Client: My target is the E3 ubiquitin ligase TRIM40 from the nasuta subgroup, possibly just one domain of it: MNADSDVCPICLCPKRRIVSIRCKHTFCKNCLKDYYAISDVKTCPMCRAPFEYYIRESFGSIRIVFLN

The starting binder is this nanobody: QVQLVESGGGLVQAGDSLRLSCAASGRTSGILHMAWFRQAPGKEREFVAAIAWFGSGTYYADSVRGRFTISKDNAKNTVNLRMNSLKSEDTAIYYCAARWATGGPNILYPEGYDYWGQGTQVTVSS

The two are predicted to dock like this:
């Protein structure tokens, strides 16, 4: 499996409602939220970097949404 | 600690179907993917199929695509492999594996998986 393109590393489906975290890896918003809620490690599924928020970008604006 | 227990292996004839099950227990909160691997005598352990624990994505080795179906039941913490149109080449020990968030990104290799079951033998006679 190639994890770099349009496929979400969590659900293995095409990414939808794409968000990023501090390490710049991207995921489906809902997949990341579900993962964070039940995972006891709270780290990026791709690189293990810890995170506590995700970033959503639209039309030149940036929103930071905390997951805890 | 996650424990994985496979069941459903056996001796069948070519063309038959079998259903393998894998039950996960313990600290399952970190599981990202579940997969089946197999190992034939004298060969390396090879990837068969994987399923995302979140969502519905699946991925299959080319040799089994169209014949095998991986599925899950999150409420029961189980993963199943339905194997149709079995061939003698499918004879192997089948292992259930779980990939935690700390594993590598490559779901096709054993090194990407943190927990393993004991294996269940599938033998296909012609």
């Amino acid at each position: 499996m190639n994890a770099d393109s349009d496929v979400c590393p969590i659900c293995l489906c095409p990414k939808r409602r794409i968000v990023s975290i501090r390490c710049k890896h991207t995921f489906c918003k809902n997949c990341l939220k579900d993962y964070y809620a039940i995972s006891d490690v709270k780290t990026c599924p791709m690189c293990r970097a810890p995170f506590e928020y995700y970033i959503r970008e639209s039309f030149g604006s940036i929103r930071i949404v905390f997951l805890n | 600690q996650v424990q994985l227990v496979e069941s459903g292996g056996g001796l069948v004839q070519a063309g038959d179907s079998l259903r393998l099950s894998c039950a996960a227990s313990g600290r399952t909160s970190g599981i990202l993917h579940m997969a089946w691997f197999r190992q034939a005598p004298g060969k390396e352990r090879e990837f068969v199929a994987a399923i995302a624990w979140f969502g519905s994505g699946t991925y299959y080795a080319d040799s089994v695509r169209g014949r095998f179906t991986i599925s899950k039941d999150n409420a029961k913490n189980t993963v199943n492999l339905r194997m149709n149109s079995l061939k003698s080449e499918d004879t192997a020990i089948y292992y259930c594996a779980a990939r935690w968030a700390t594993g590598g990104p490559n779901i096709l290799y054993p090194e990407g998986y943190d927990y393993w079951g004991q294996g269940t033998q599938v033998t296909v006679s012609s």

How does it sit?

Consultant: Both the structures and the binding outcomes here are computed, not measured. Numbering is sequential along each chain, with no antibody scheme.

In the binder's CDR1, L32 nestles against target I10, Y35 and P45, while H33 hydrogen-bonds to the backbone of target P9 and I10. In CDR2, A52 lies against target C11 and L12, F54 covers I10 and the helical residues D34, Y35 and I38, and G57 forms a backbone hydrogen bond with C11. CDR3 reaches target Y35, M46, M1 and L12. This design is our first baseline, the best so far, on which each round builds.

Client: Do F54→Y in CDR2 and G103→K in CDR3 make it bind better?

Consultant: No, predicted binding stays about the same. The tyrosine keeps target Y35 and I38 but gives up I10 and D34, and binder H33 loses its bond to I10. The lysine only grazes target M46. Neither mutation is kept.

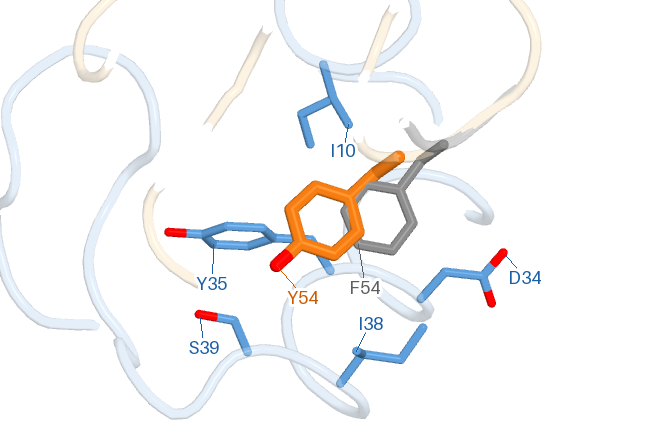
F54→Y beside target I10, D34, Y35 and I38, with the old side chain gray, the new one orange and target residues blue. Here and below, any dashes link polar atoms that lie close in one sampled model; the discussion ignores those that don't recur across predictions.

Client: Is Y109→G in CDR3 worth pursuing?

Consultant: Not for binding, which is predicted to be unchanged. Neither residue holds a lasting contact with the target, so the ring seems dispensable. The baseline stays.

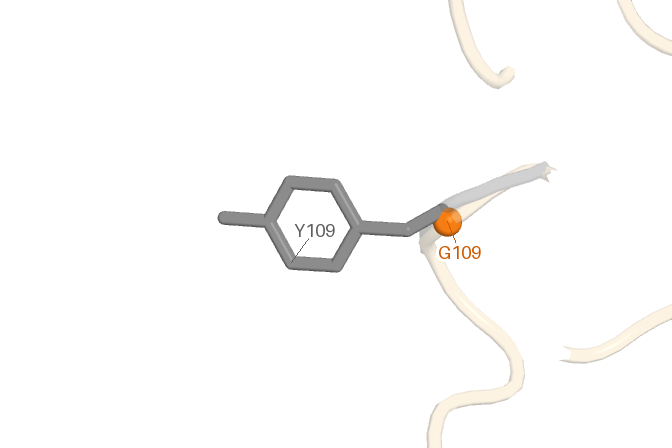
Y109→G, with no target residue near enough to show.

Client: With L32→Y in CDR1, plus A101→P and N106→M in CDR3, is it a weaker or stronger partner?

Consultant: Weaker, the prediction suggests, and no reliable pose emerges. Tyrosine may crowd the leucine's site among target I10, Y35 and P45, or proline may distort CDR3 where A101 meets Y35. N106 only skims target M1. The causes can't be separated, and all three are dropped.

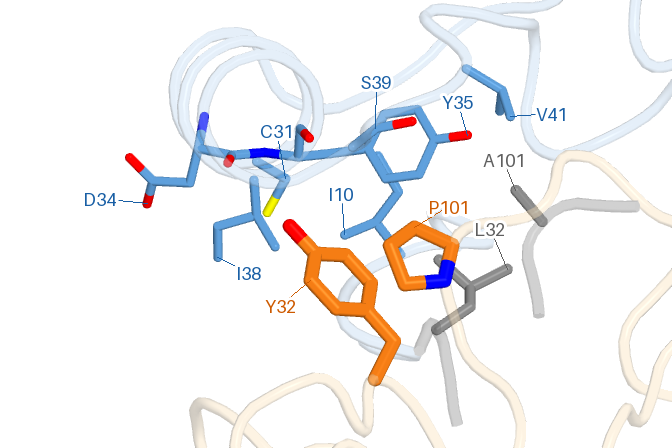
L32→Y and A101→P near target I10, Y35 and I38.

Client: Any binding penalty from W53→L in CDR2 with W100→V in CDR3?

Consultant: None; the model gives a bonus. Position 53 has no regular contact either way, and position 100 goes from brushing target D40 to brushing R48. Binder T102 and G103 gain backbone hydrogen bonds to target P45 and M46, while Y59 and I107 leave M1. Shedding bulk may let CDR3 settle against that loop. Both mutations enter the baseline.

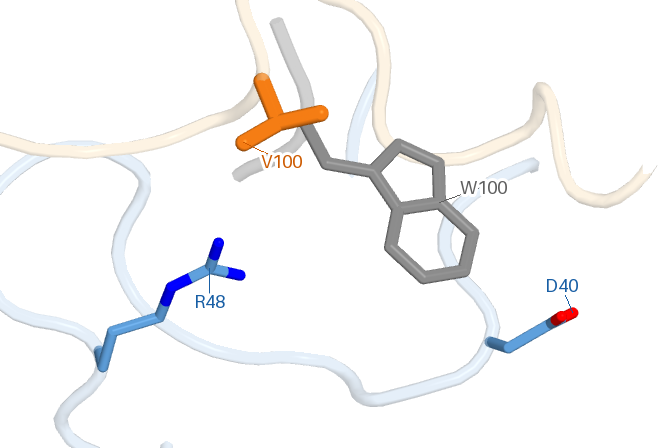
W100→V with target D40 and R48.

Client: Do G55→S in CDR2 and G103→S improve binding?

Consultant: No, it is predicted to bind far worse, with no trustworthy pose. G55 sits by target C11, and G103 bonds to the M46 backbone. Glycine permits tight approaches and unusual backbone angles, which either site might need. Both glycines stay.

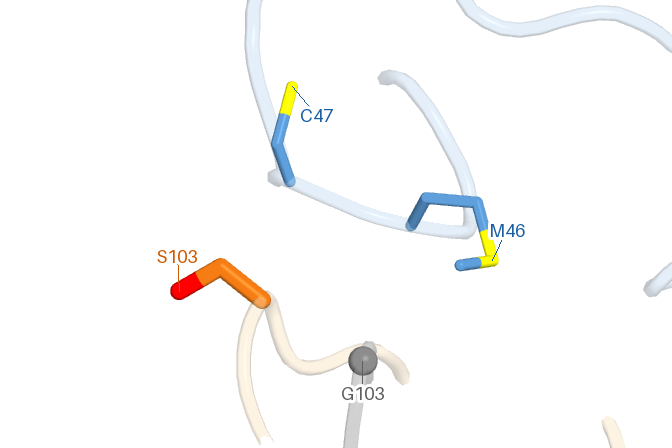
G103→S beside target M46 and C47.

Client: Is R27→Y in CDR1 with G57→K worth pursuing?

Consultant: No, modelled binding is worse. Binder R27 has a salt bridge to target D40 in this baseline, which neutral tyrosine can't replace. The lysine lies along target L12 and C13 but loses the backbone bond to C11. Binder T102 gains contact with P9, yet G103 loses its bond to M46. We keep the baseline.

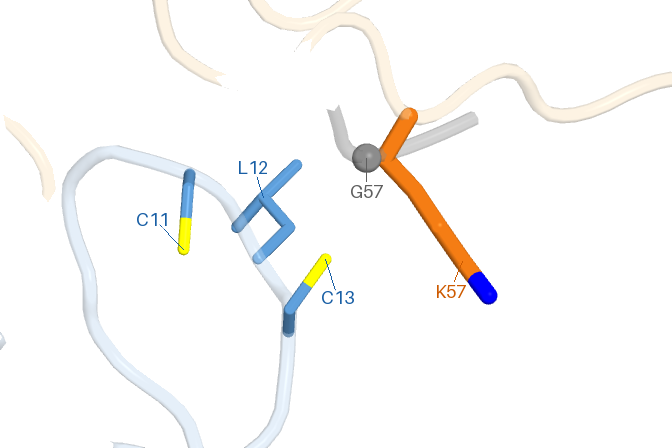
G57→K near target C11, L12 and C13.

Client: Does G55→L alone give a weaker or stronger partner?

Consultant: Much weaker, by the prediction, and the binder finds no dependable placement. The glycine only grazes target C11, but it probably leaves no room for leucine or has a backbone shape that leucine resists. G55 stays.

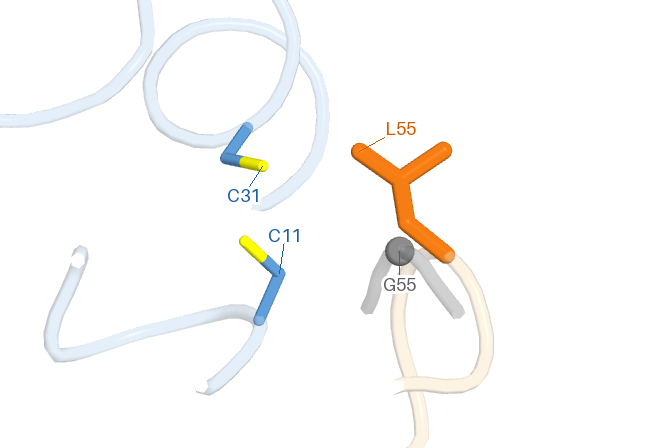
G55→L next to target C11 and C31.

Client: Any penalty from L32→Y with G57→R?

Consultant: Yes, a large predicted penalty, with no credible pose. The pair alters both the leucine against target Y35 and the glycine bonded to C11. Added bulk at either could be responsible, and neither is kept.

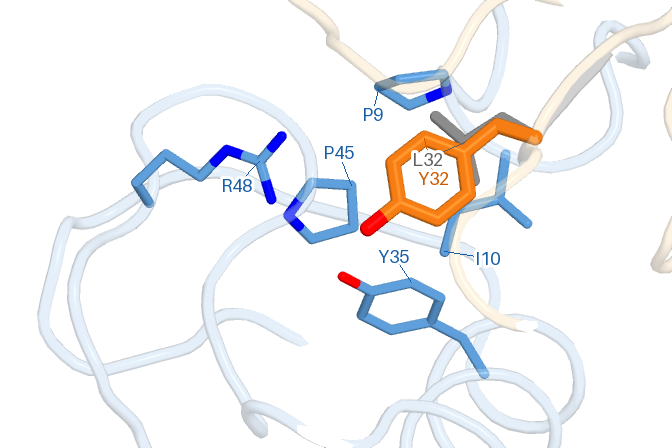
L32→Y, overlaid on the earlier design's pose, among target I10, Y35 and P45.

Client: Does G30→S in CDR1 make it bind better?

Consultant: Yes, computed binding goes up. The glycine has no steady partner, and serine lightly touches target S39. That hardly explains the gain, though serine might steady the loop. It joins the baseline.

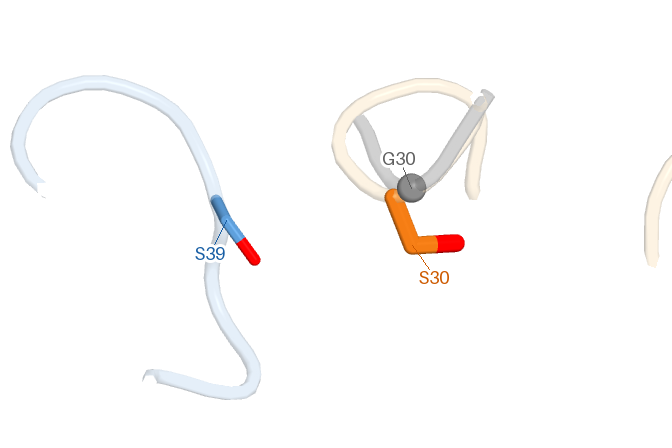
G30→S beside target S39.

Client: Is R99→F with V100→Y, both in CDR3, worth pursuing?

Consultant: No, it is expected to bind far worse. The phenylalanine skims target P45 and the tyrosine hydrogen-bonds to D40, but binder T102 loses its backbone bond to P45 and S29 leaves I38. The rings may push the loops out of place, so the pair is dropped.

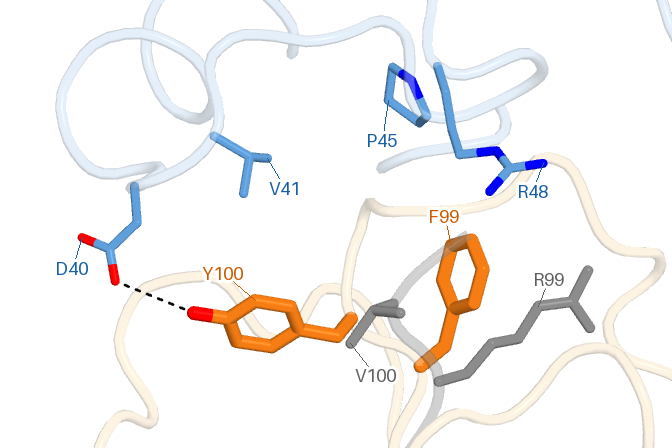
R99→F and V100→Y near target D40, P45 and R48.

Client: Weaker or stronger with N106→P and L108→I in CDR3?

Consultant: Stronger, according to the prediction. Neither position holds on to the target before or after, so contacts don't explain it. Proline and branched isoleucine might stiffen the loop usefully. Both are carried forward.

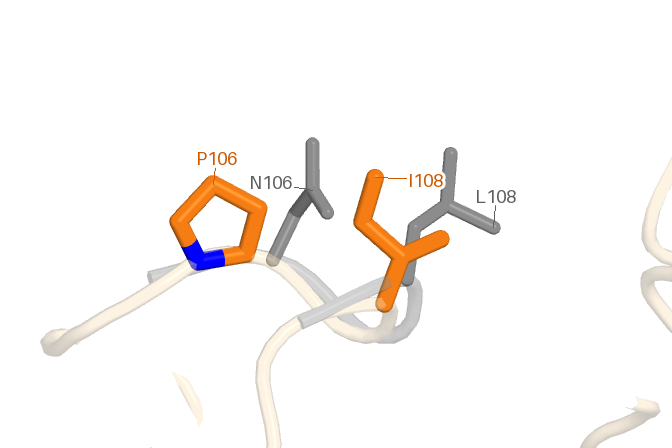
N106→P and L108→I, with no target residue close enough to show.

Client: Any penalty from P105→L, I107→V and Y109→G together in CDR3?

Consultant: None; it's a predicted bonus. Positions 105 and 109 remain without stable contacts, valine touches target L12 more lightly than isoleucine, and binder T102 leaves P9. However, binder A101 now rests against target R48, and D114 forms a salt bridge with it. I infer that the loop rearranges. All three enter the baseline.

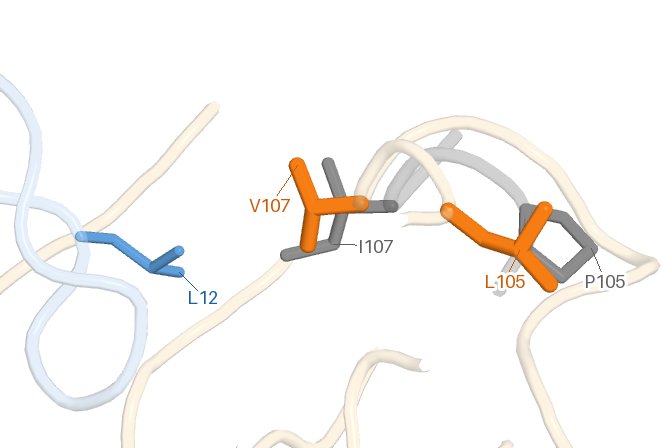
I107→V and P105→L, with target L12.

Client: Do S30→P, L32→W and CDR3's G104→E improve binding?

Consultant: No, the model has it binding far worse, without a convincing pose. Binder S30 by now rests on target V41, L32 fits among I10, Y35 and P45, and G104 grazes M46. Tryptophan may be too big, though either other mutation could contribute. None is kept.

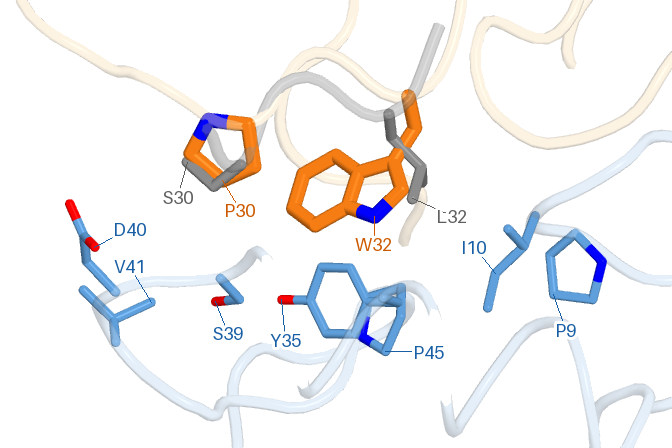
L32→W and S30→P near target I10, Y35, V41 and P45.

Client: Is S56→D with G57→L in CDR2 worth pursuing?

Consultant: No, predicted binding falls sharply. Position 56 loses its light touch on target C11 and C13. Leucine meets L12 and C13 but forfeits the backbone bond to C11, and binder A52 leaves L12. New contacts from binder S30, T102 and V107 apparently don't compensate. The baseline stands.

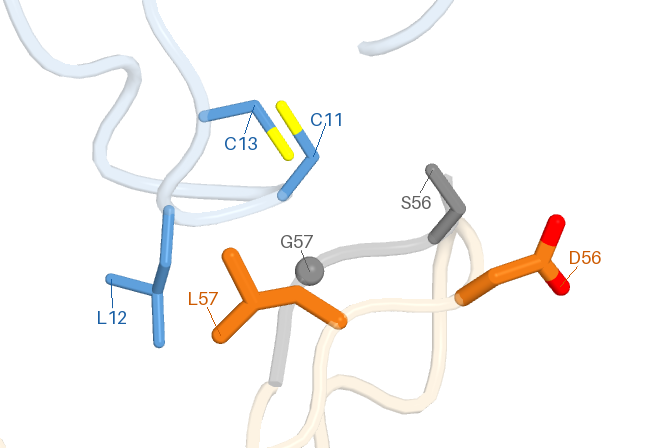
G57→L and S56→D beside target C11, L12 and C13.

Client: Weaker or stronger with R27→P, V100→T and G104→N?

Consultant: Apparently neither, in the prediction. The salt bridge to target D40 goes, while the threonine hydrogen-bonds to R48 and binder S30 to S39. The asparagine just skims target D4 and M46. Gains may offset the loss, and the baseline is unchanged.

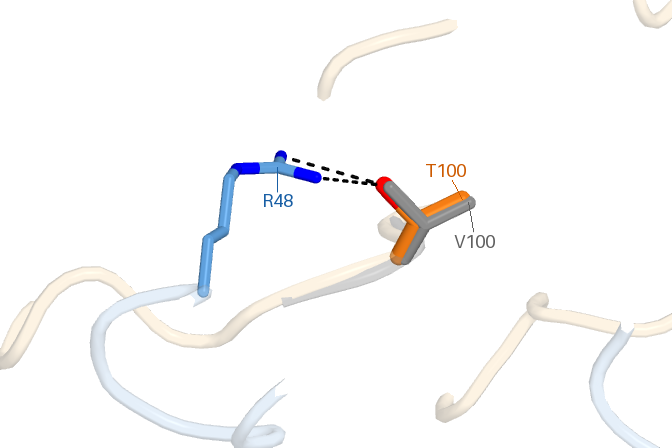
V100→T beside target R48.

Client: Any penalty from R27→S with G55→T?

Consultant: Yes, a heavy computed penalty. The bridge to target D40 is lost, and threonine presses on C11. Binder G57 loses its C11 bond, L32 leaves I10 and S29 leaves I38, although V107 gains on L12. Since the previous round tolerates losing the bridge, I suspect position 55. Both are dropped.

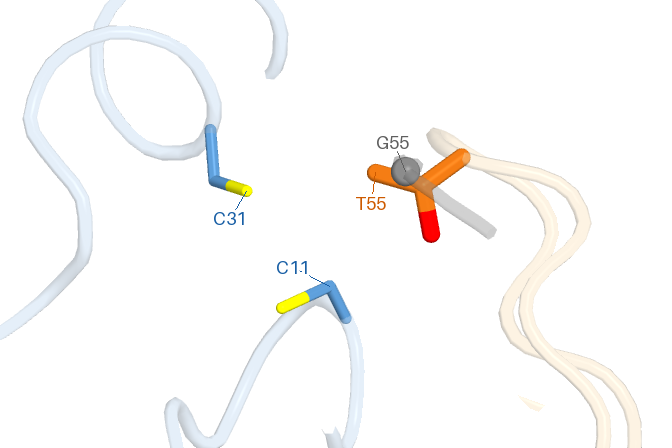
G55→T next to target C11 and C31.

Client: Does S56→D alone make it bind better?

Consultant: No, modelled binding is about level, so S56 stays. Aspartate brushes target C11 and C13 just as serine does. That points to G57→L as the likely cause of the earlier pair's drop.

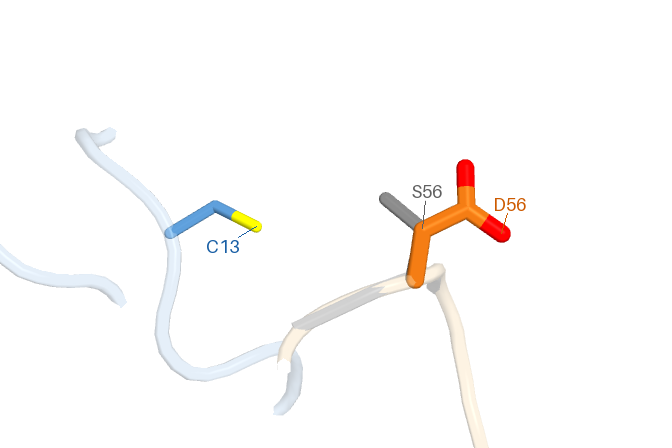
S56→D near target C13.

Client: Is S30→T with L32→E and CDR3's T102→Q worth pursuing?

Consultant: No, it is predicted to bind far worse, and in a different pose. These positions lose their hold on target V41, the I10, Y35 and P45 patch, and the P45 backbone. Burying a charge in that greasy patch is plausibly costly. The baseline holds.

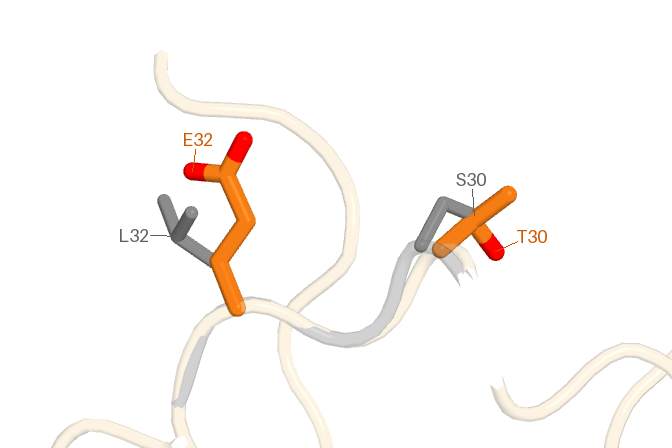
L32→E and S30→T, with the old binder overlaid on the new pose and no target residue near enough to show.

Client: Weaker or stronger with L32→K, T102→V and D114→R?

Consultant: Far weaker, the prediction says, and the pose changes. Lysine abandons the leucine's patch, and valine meets target I10 instead of bonding to P45. Arginine loses the salt bridge to target R48 and would be expected to repel it. None is kept.

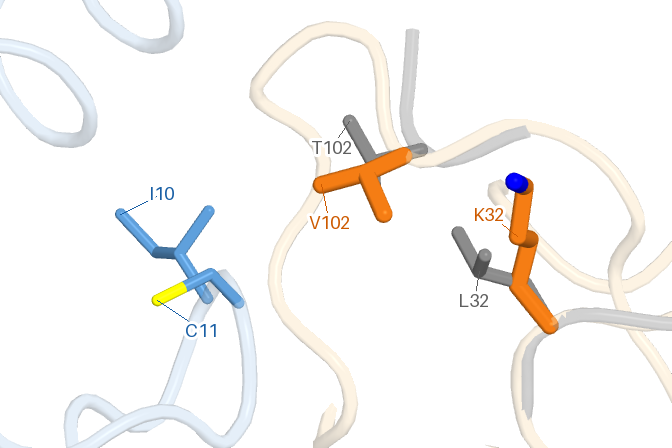
L32→K and T102→V near target I10 and C11, with the old binder overlaid on the new pose.

Client: Which design is best overall?

Consultant: The one carrying G30→S, W53→L, W100→V, P105→L, N106→P, I107→V, L108→I and Y109→G. It has a confidently modelled interface and is predicted to bind far better than the start.

Its sequence is: QVQLVESGGGLVQAGDSLRLSCAASGRTSSILHMAWFRQAPGKEREFVAAIALFGSGTYYADSVRGRFTISKDNAKNTVNLRMNSLKSEDTAIYYCAARVATGGLPVIGPEGYDYWGQGTQVTVSS

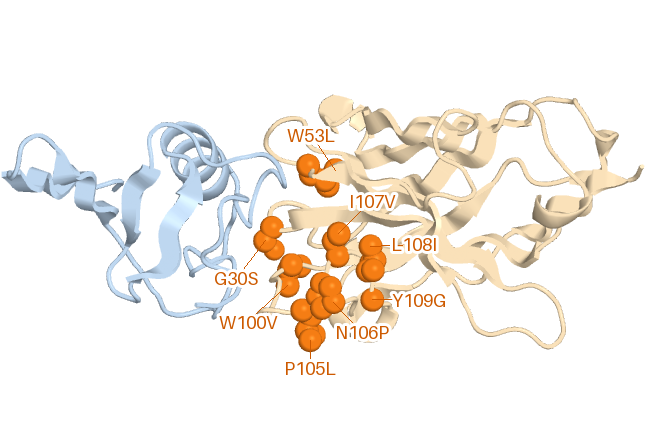
The final complex, with the target pale blue, the binder pale orange and side chains that differ from the start as orange spheres.

Client: So what does this target want from a binder?

Consultant: The predictions favor a hydrophobic center, with binder L32 against target I10, Y35 and P45, and F54 over I10 and the helix. Around it, they favor hydrogen bonds to the target's backbone: H33 to P9 and I10, G57 to C11, T102 to P45 and G103 to M46. Small A52 and aromatic Y59 flank target L12.

At the rim, they favor serines at binder positions 29 and 30 near target I38 to V41, a modest side chain at 100, and acidic D114 opposite target R48. Basic R27 pairs with target D40, though it looks replaceable. Mutations with little direct contact can also help, perhaps by shaping the loops.

The predictions argue against replacing glycine at 55 or 57, and against paired aromatics at 99 and 100. They also disfavor bulky or charged residues at 32, although those only ever appear alongside other mutations.